# Designing a minibinder for a Streptomyces DsbA family protein

Target sequence: MSDSTPAAPVVLDIWCDLECPDCHQALSDVRAVRARYGDRVEIRLRHFPLEKHKHAYAAAQAAEEATAQGQDWPYIEALLARTADLGRTGEPVLLDVARELDLDAEEFDTALIDGRHLLIVDADQAEGKAIGVTAT

Starting binder sequence: DSSAFIRIYPAAVVDPSDSLTFPINADDDGDDTIDAILDAFDAFLDTFEESVPDPDAEDLKEIMKEALEDLKEILRRRLRRQ

Every structure and binding outcome here comes from a computed prediction, not a measurement.

## Round 1

Can D1E, R7Y and I24F together be regarded as beneficial for engaging the target?

Prediction: No, they are severely detrimental, and the starting binder remains the working design.

The variant cannot be placed reliably on the target. In the starting binder, strand residue Arg7 lies against target Trp15 and forms salt bridges with target Asp13 and Glu127, which tyrosine cannot do. That is a plausible cause, but binder Asp1, paired with target Lys52, and the loosely touching Ile24 change too.

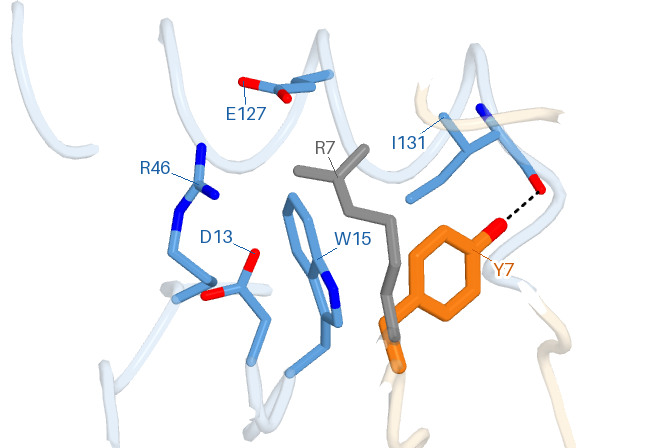
R7Y near target Asp13, Trp15 and Glu127, with the old side chain gray, the new one orange and target residues blue. Here and below, any dashes link polar atoms that lie close in one sampled model; the text counts only contacts that most of the models share.

## Round 2

Would you expect F5M to help this binder engage the target?

Prediction: No, engagement seems unaffected, so Phe5 stays.

Like phenylalanine, binder Met5 makes a backbone hydrogen bond with target Trp15 and rests against target Val133, and it also reaches Gly132. This strand position apparently does not require an aromatic ring.

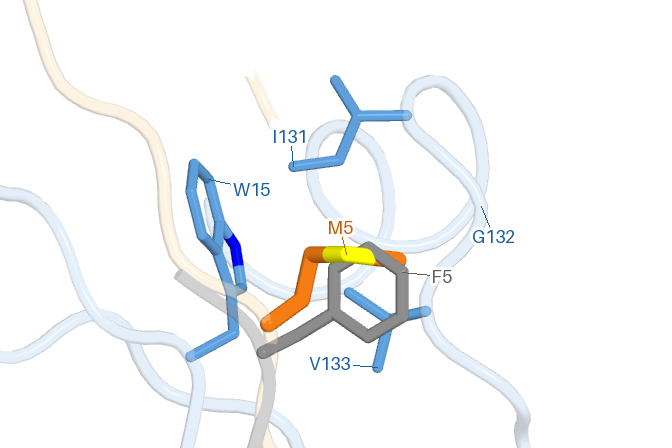
F5M beside target Trp15, Gly132 and Val133.

## Round 3

What's the verdict on F5W, A12E and E66G together?

Prediction: Favourable. Binding improves, and all three replacements enter the working design.

Binder Trp5 keeps the backbone bond to target Trp15 and covers target Gly132 and Val133. Binder position 12 has no lasting contact before or after. In the second helix, Gly66 retains a backbone hydrogen bond to target Tyr37 but gives up glutamate's packing there and its salt bridge to target Arg40.

Tryptophan may bury more surface, but Met5 reached the same residues without benefit, and no single replacement can be credited.

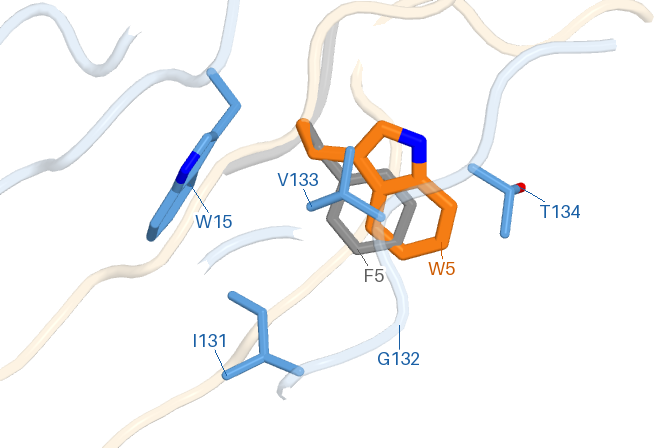
F5W beside target Trp15, Gly132 and Val133.

## Round 4

What impact do D1E and I6W have on predicted binding strength?

Prediction: Binding strength decreases, and neither is kept.

Binder Asp1 has a salt bridge to target Lys52 and a backbone hydrogen bond to Thr136, whereas Glu1 only grazes both. Binder Trp6 meets the same target residues as isoleucine: Leu12, Ile14 and Val30. The lost terminal bonds or crowding by the large ring could each be responsible.

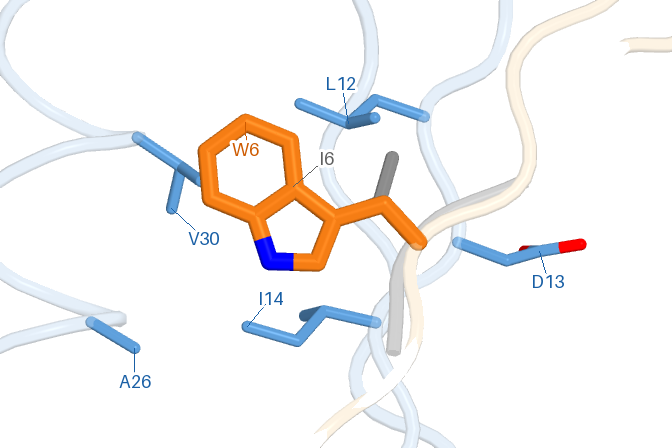
I6W among target Leu12, Ile14 and Val30.

## Round 5

Could D1E, A67N and R78Q cost the binder some of its predicted grip?

Prediction: Yes, the grip loosens sharply, and the working design stands.

No dependable bound structure emerges. In the working design, binder Ala67 makes a backbone hydrogen bond to target Tyr37, Asp1 holds target Lys52 and Thr136, and Arg78 has no stable partner. Polar asparagine may fit poorly against the target's helix, though the three effects cannot be separated.

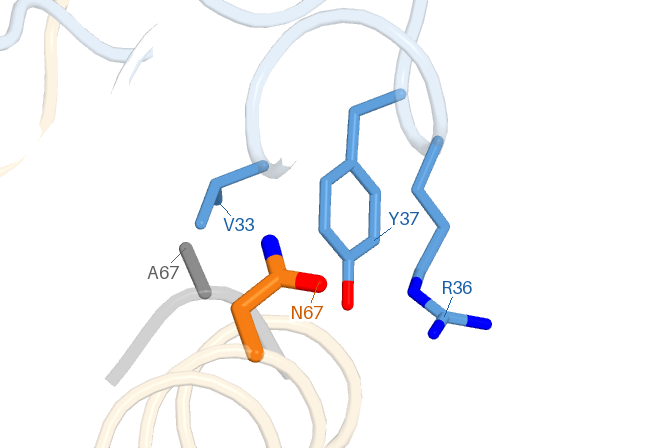
A67N laid onto the working design's pose, near target Val33, Arg36 and Tyr37.

## Round 6

Do A4Y and I24V improve complementarity at the interface?

Prediction: No, binding worsens, so both are dropped.

Binder Ala4 only skims target Trp15, Cys16, Cys23 and Ala26. Tyr4 presses against target Ala26 and hydrogen-bonds to Asp29, while binder Val24 loses isoleucine's faint contact with Ala26. Binder Ile6 and Asn25 also lose their contacts with target Val30 and Asp22, respectively. The tyrosine may be large enough to displace its neighbours.

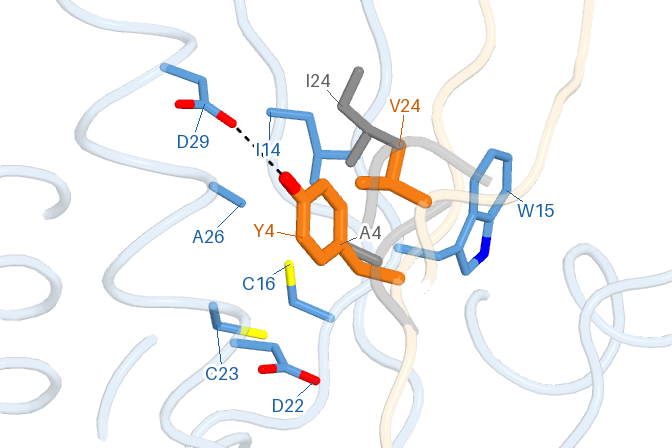
A4Y and I24V near target Cys23, Ala26 and Asp29.

## Round 7

Can I24L be regarded as beneficial for engaging the target?

Prediction: No, it is inconsequential, and Ile24 stays.

Leucine in this binder loop sits more firmly against target Ala26, but the same Ile6 and Asn25 contacts disappear as in round 6. Gains and losses may cancel. Since the losses recur without Tyr4, they are a doubtful explanation for that round's decline.

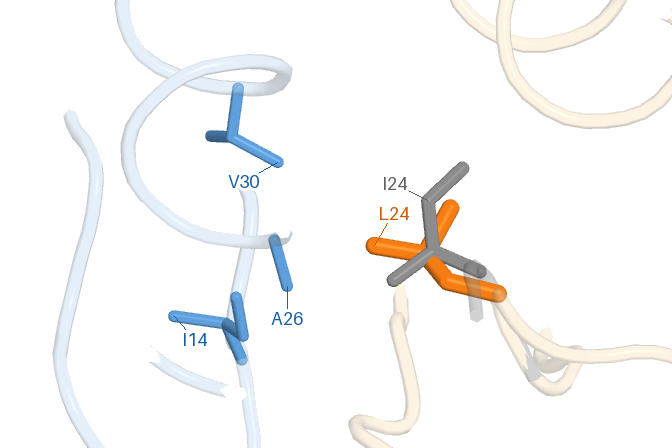
I24L near target Ile14, Ala26 and Val30.

## Round 8

Would you expect M64E and D70G to help this binder engage the target?

Prediction: No, they should greatly hinder engagement, and neither is kept.

The variant's position on the target is uncertain. In the working design's second helix, Met64 covers target Val10, while Asp70 touches target Val33 and forms a salt bridge with Arg36. Glutamate brings charge to a nonpolar contact, and glycine removes the bridge and may loosen the helix. Either could be costly.

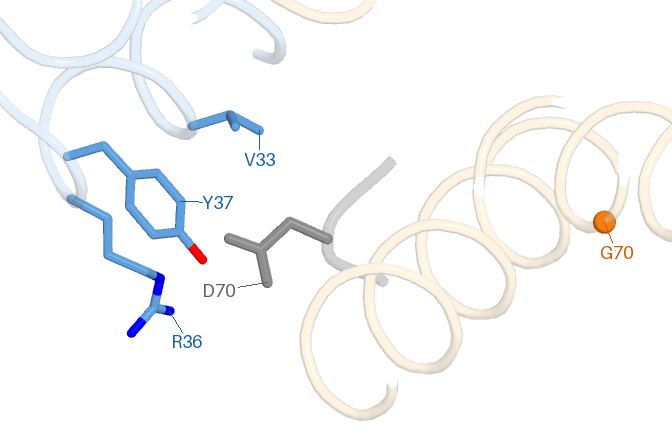
D70G laid onto the working design's pose, near target Val33, Arg36 and Tyr37.

## Round 9

What's the verdict on S2H and I6A together?

Prediction: Favourable. Binding improves, and both join the working design.

Binder Ser2 has no consistent contact in the previous design, whereas the His2 ring reaches target Cys20 and Leu50. Binder Ala6 gives up isoleucine's packing with target Leu12, Ile14 and Val30, leaving only light contact. The ring may add a useful anchor, or the smaller Ala6 may let the strand settle; neither is tested alone.

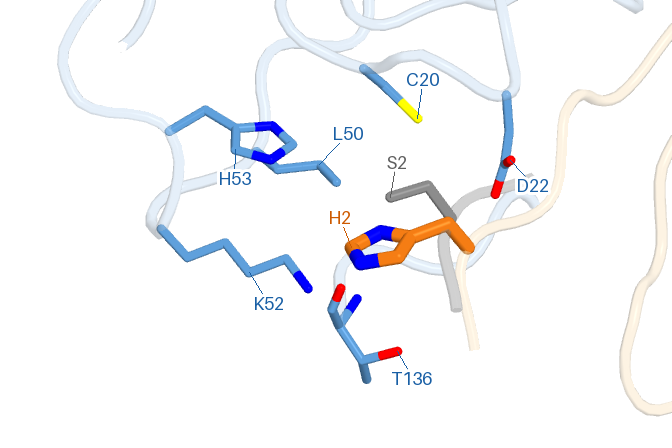
S2H near target Cys20, Leu50 and Lys52.

## Round 10

What impact do D1N and L60H have on predicted binding strength?

Prediction: Binding strength decreases steeply, and both are discarded.

There is no trustworthy model of this complex. In the working design, binder Asp1 makes a backbone hydrogen bond to target Thr136, and Leu60, in the second helix, rests on target Pro9. Polar histidine may suit that proline less well than leucine, but this pair alone cannot assign the loss.

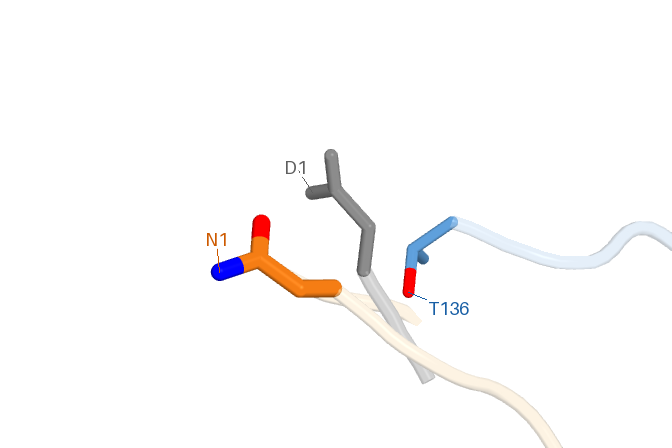
D1N beside target Thr136.

## Round 11

Could V13I and L60A cost the binder some of its predicted grip?

Prediction: Yes, the grip loosens, so the working design is unchanged.

Binder loop position 13 has no persistent target contact with either side chain. Binder Ala60 loses leucine's hold on target Pro9 and merely brushes Val10, while binder Leu71 shifts from target Leu12 to Val33. The missing nonpolar bulk at position 60 is the likelier cause.

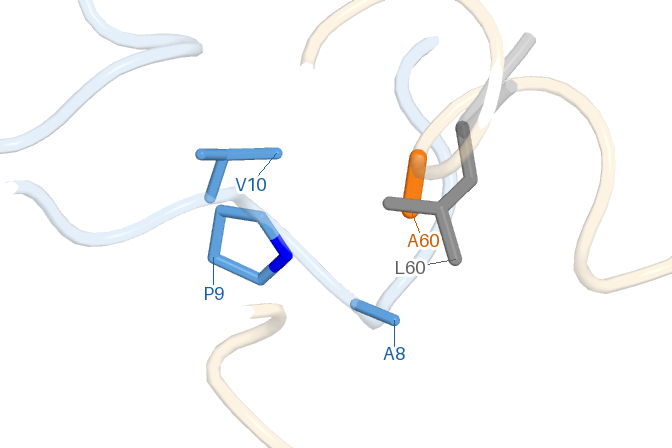
L60A near target Ala8, Pro9 and Val10.

## Round 12

Does A4V improve complementarity at the interface?

Prediction: Yes, binding improves, and Val4 enters the working design.

Where alanine makes only glancing contacts, binder Val4 nestles against target Ile14, Asp22, Cys23 and Ala26. Binder His2 also gains a backbone hydrogen bond to target Asp22, and binder Asp59 a salt bridge to target Arg40. A compact branched side chain seems to fill a hollow that alanine leaves open and tyrosine may overfill.

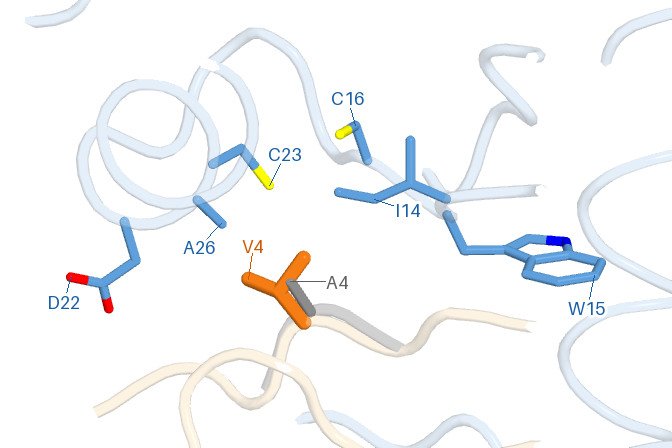
A4V among target Ile14, Asp22, Cys23 and Ala26.

## Round 13

Can L60H and K61F together be regarded as beneficial for engaging the target?

Prediction: No, they are strongly detrimental, and neither is kept.

Binder His60 still lies against target Pro9, and position 61 has no regular target contact as lysine or phenylalanine. Farther away, binder His2, Asp59 and Asp70 lose contacts with target Asp22, Arg40 and Val33, respectively. The local contacts do not explain so large a decline.

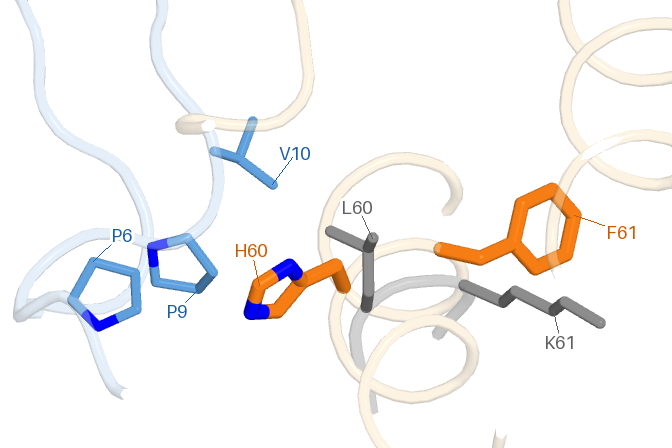
L60H and K61F near target Pro6, Pro9 and Val10.

## Round 14

Would you expect L60H alone to help this binder engage the target?

Prediction: No, it should hinder engagement severely, so Leu60 stays.

Histidine keeps the contact with target Pro9, yet binder His2 loses its links to target Asp22 and Leu50, and binder Asp70 leaves target Val33. A polar ring here may disturb how the whole binder sits. This replacement is sufficient for a large predicted loss, making it the probable cause in rounds 10 and 13.

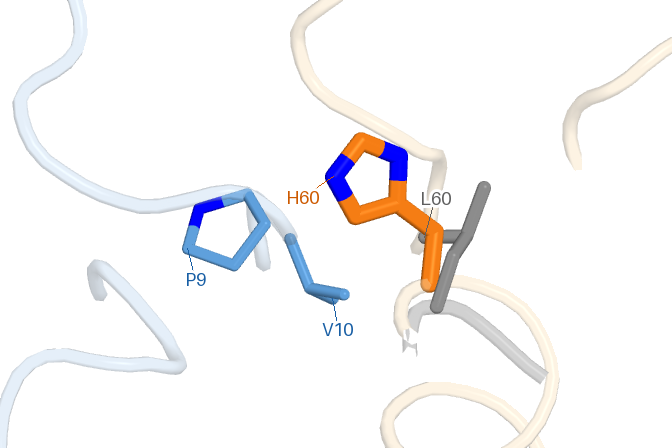
L60H beside target Pro9 and Val10.

## Round 15

What's the verdict on D56R?

Prediction: Neutral. Binding is about the same, and Asp56 stays.

Neither side chain at this binder loop position makes lasting contact with the target, which probably explains why reversing the charge matters so little.

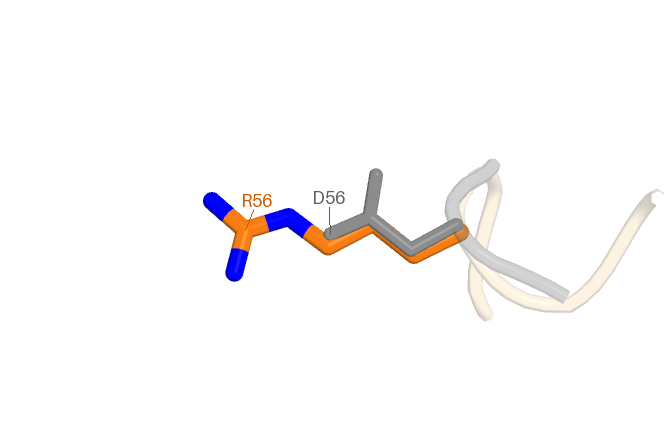
D56R, with no target residue close enough to be drawn.

## Round 16

What impact do D1N and L60H have on predicted binding strength with Val4 now present?

Prediction: Binding strength decreases sharply, and the pair is again discarded.

Binder position 1 makes only faint contact before and after. Binder His60 just grazes target Ala8, Pro9 and Val10, while binder Ile63 loses target Pro9 and Leu71 loses target Leu12. The helix's nonpolar face seems to loosen, consistent with histidine being the main problem.

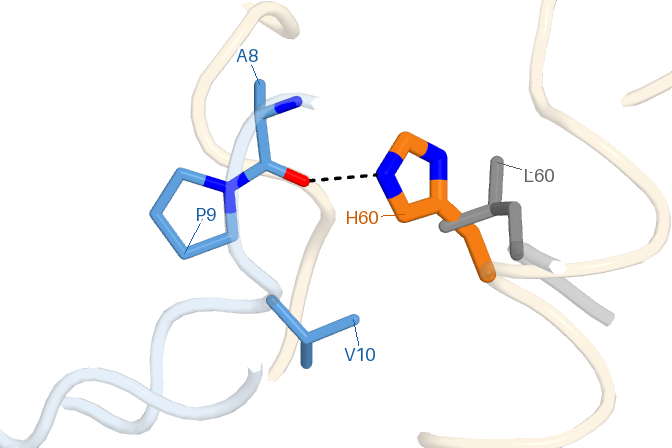
L60H near target Ala8, Pro9 and Val10.

## Round 17

Could I8W cost the binder some of its predicted grip?

Prediction: Yes, the grip loosens drastically, so Ile8 stays.

The variant finds no convincing placement on the target. Binder Ile8 sits against target Val10, between Arg7 and Tyr9, whose backbones pair with the target's strand. Tryptophan is probably too bulky to fit without disrupting that pairing.

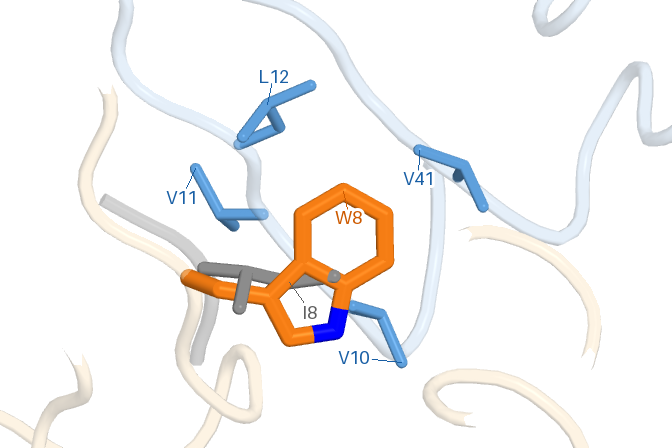
I8W near target Val10, Leu12 and Val41.

## Round 18

Does D1N alone improve complementarity at the interface?

Prediction: No, binding is essentially unchanged, and Asp1 stays.

Binder Asp1 lightly touches target Asp22 and Thr136, and Asn1 brushes only Asp22. The terminal charge appears dispensable in this design, which further implicates L60H in round 16.

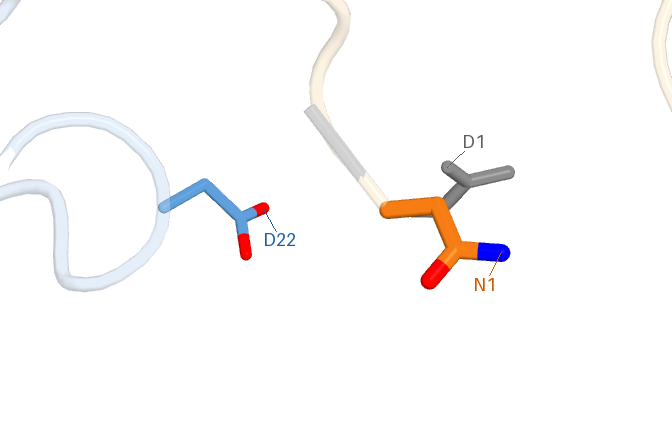
D1N beside target Asp22.

## Round 19

Can I63V and A67V together be regarded as beneficial for engaging the target?

Prediction: No, they are inconsequential, and the working design stands.

Binder Val63 keeps isoleucine's contacts with target Val10 and Arg40 but loses Pro9. Binder Val67 fits against target Val33 and Tyr37, which alanine hardly reaches. Packing lost at one turn of the helix may be recovered at the next.

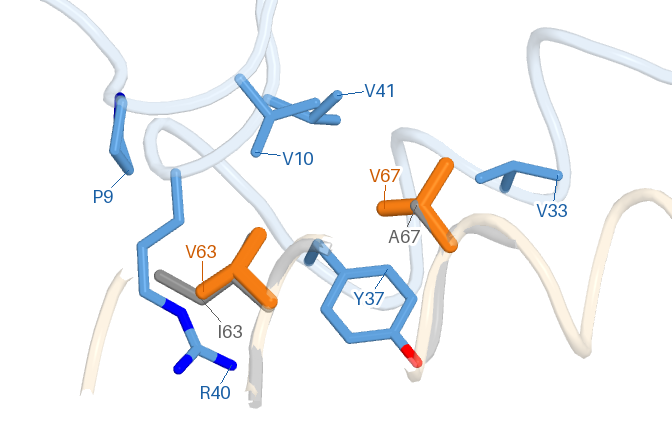
I63V and A67V near target Pro9, Val10, Val33, Tyr37 and Arg40.

## What the predictions favor

The best design comes from round 12 and carries S2H, A4V, F5W, I6A, A12E and E66G. Its modelled interface is confident, and it is predicted to bind far better than the starting binder.

Final binder sequence: DHSVWARIYPAEVVDPSDSLTFPINADDDGDDTIDAILDAFDAFLDTFEESVPDPDAEDLKEIMKGALEDLKEILRRRLRRQ

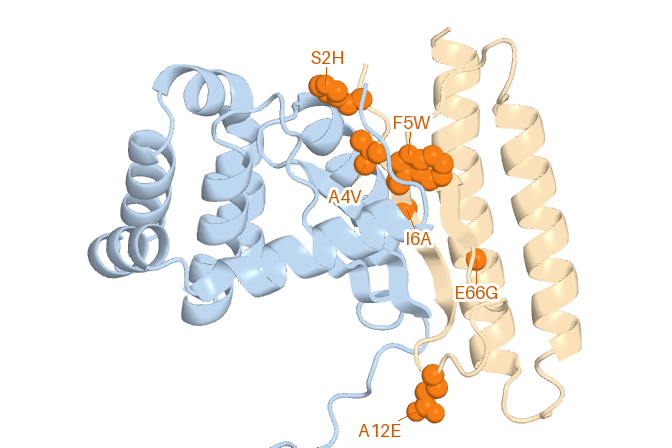
The final complex, with the target pale blue, the binder pale orange and side chains that differ from the start as orange spheres.

The predictions favor a binder strand running along the target's strand, with backbone bonds from binder Trp5, Arg7, Tyr9 and Ala11 to target Trp15, Asp13, Val11 and Pro9. On the binder, position 7 appears to want a positive charge for target Asp13 and Glu127, position 5 accepts several large nonpolar side chains, and position 8 prefers isoleucine to tryptophan. Valine at position 4 is the clearest individual gain, while His2 and Ala6 are supported as a pair.

The binder's second helix supplies the other main surface. The models favor nonpolar Leu60, Ile63 and Met64 over target Pro9 and Val10, with acidic Asp59 and Asp70 facing target Arg40 and Arg36.

Above all, the predictions argue against histidine at binder position 60 and tryptophan at 8. With less certainty, since other replacements accompany them, they disfavor large rings at 4 and 6, alanine at 60, glutamate at 64, asparagine at 67 and removing the charge at 7 or 70.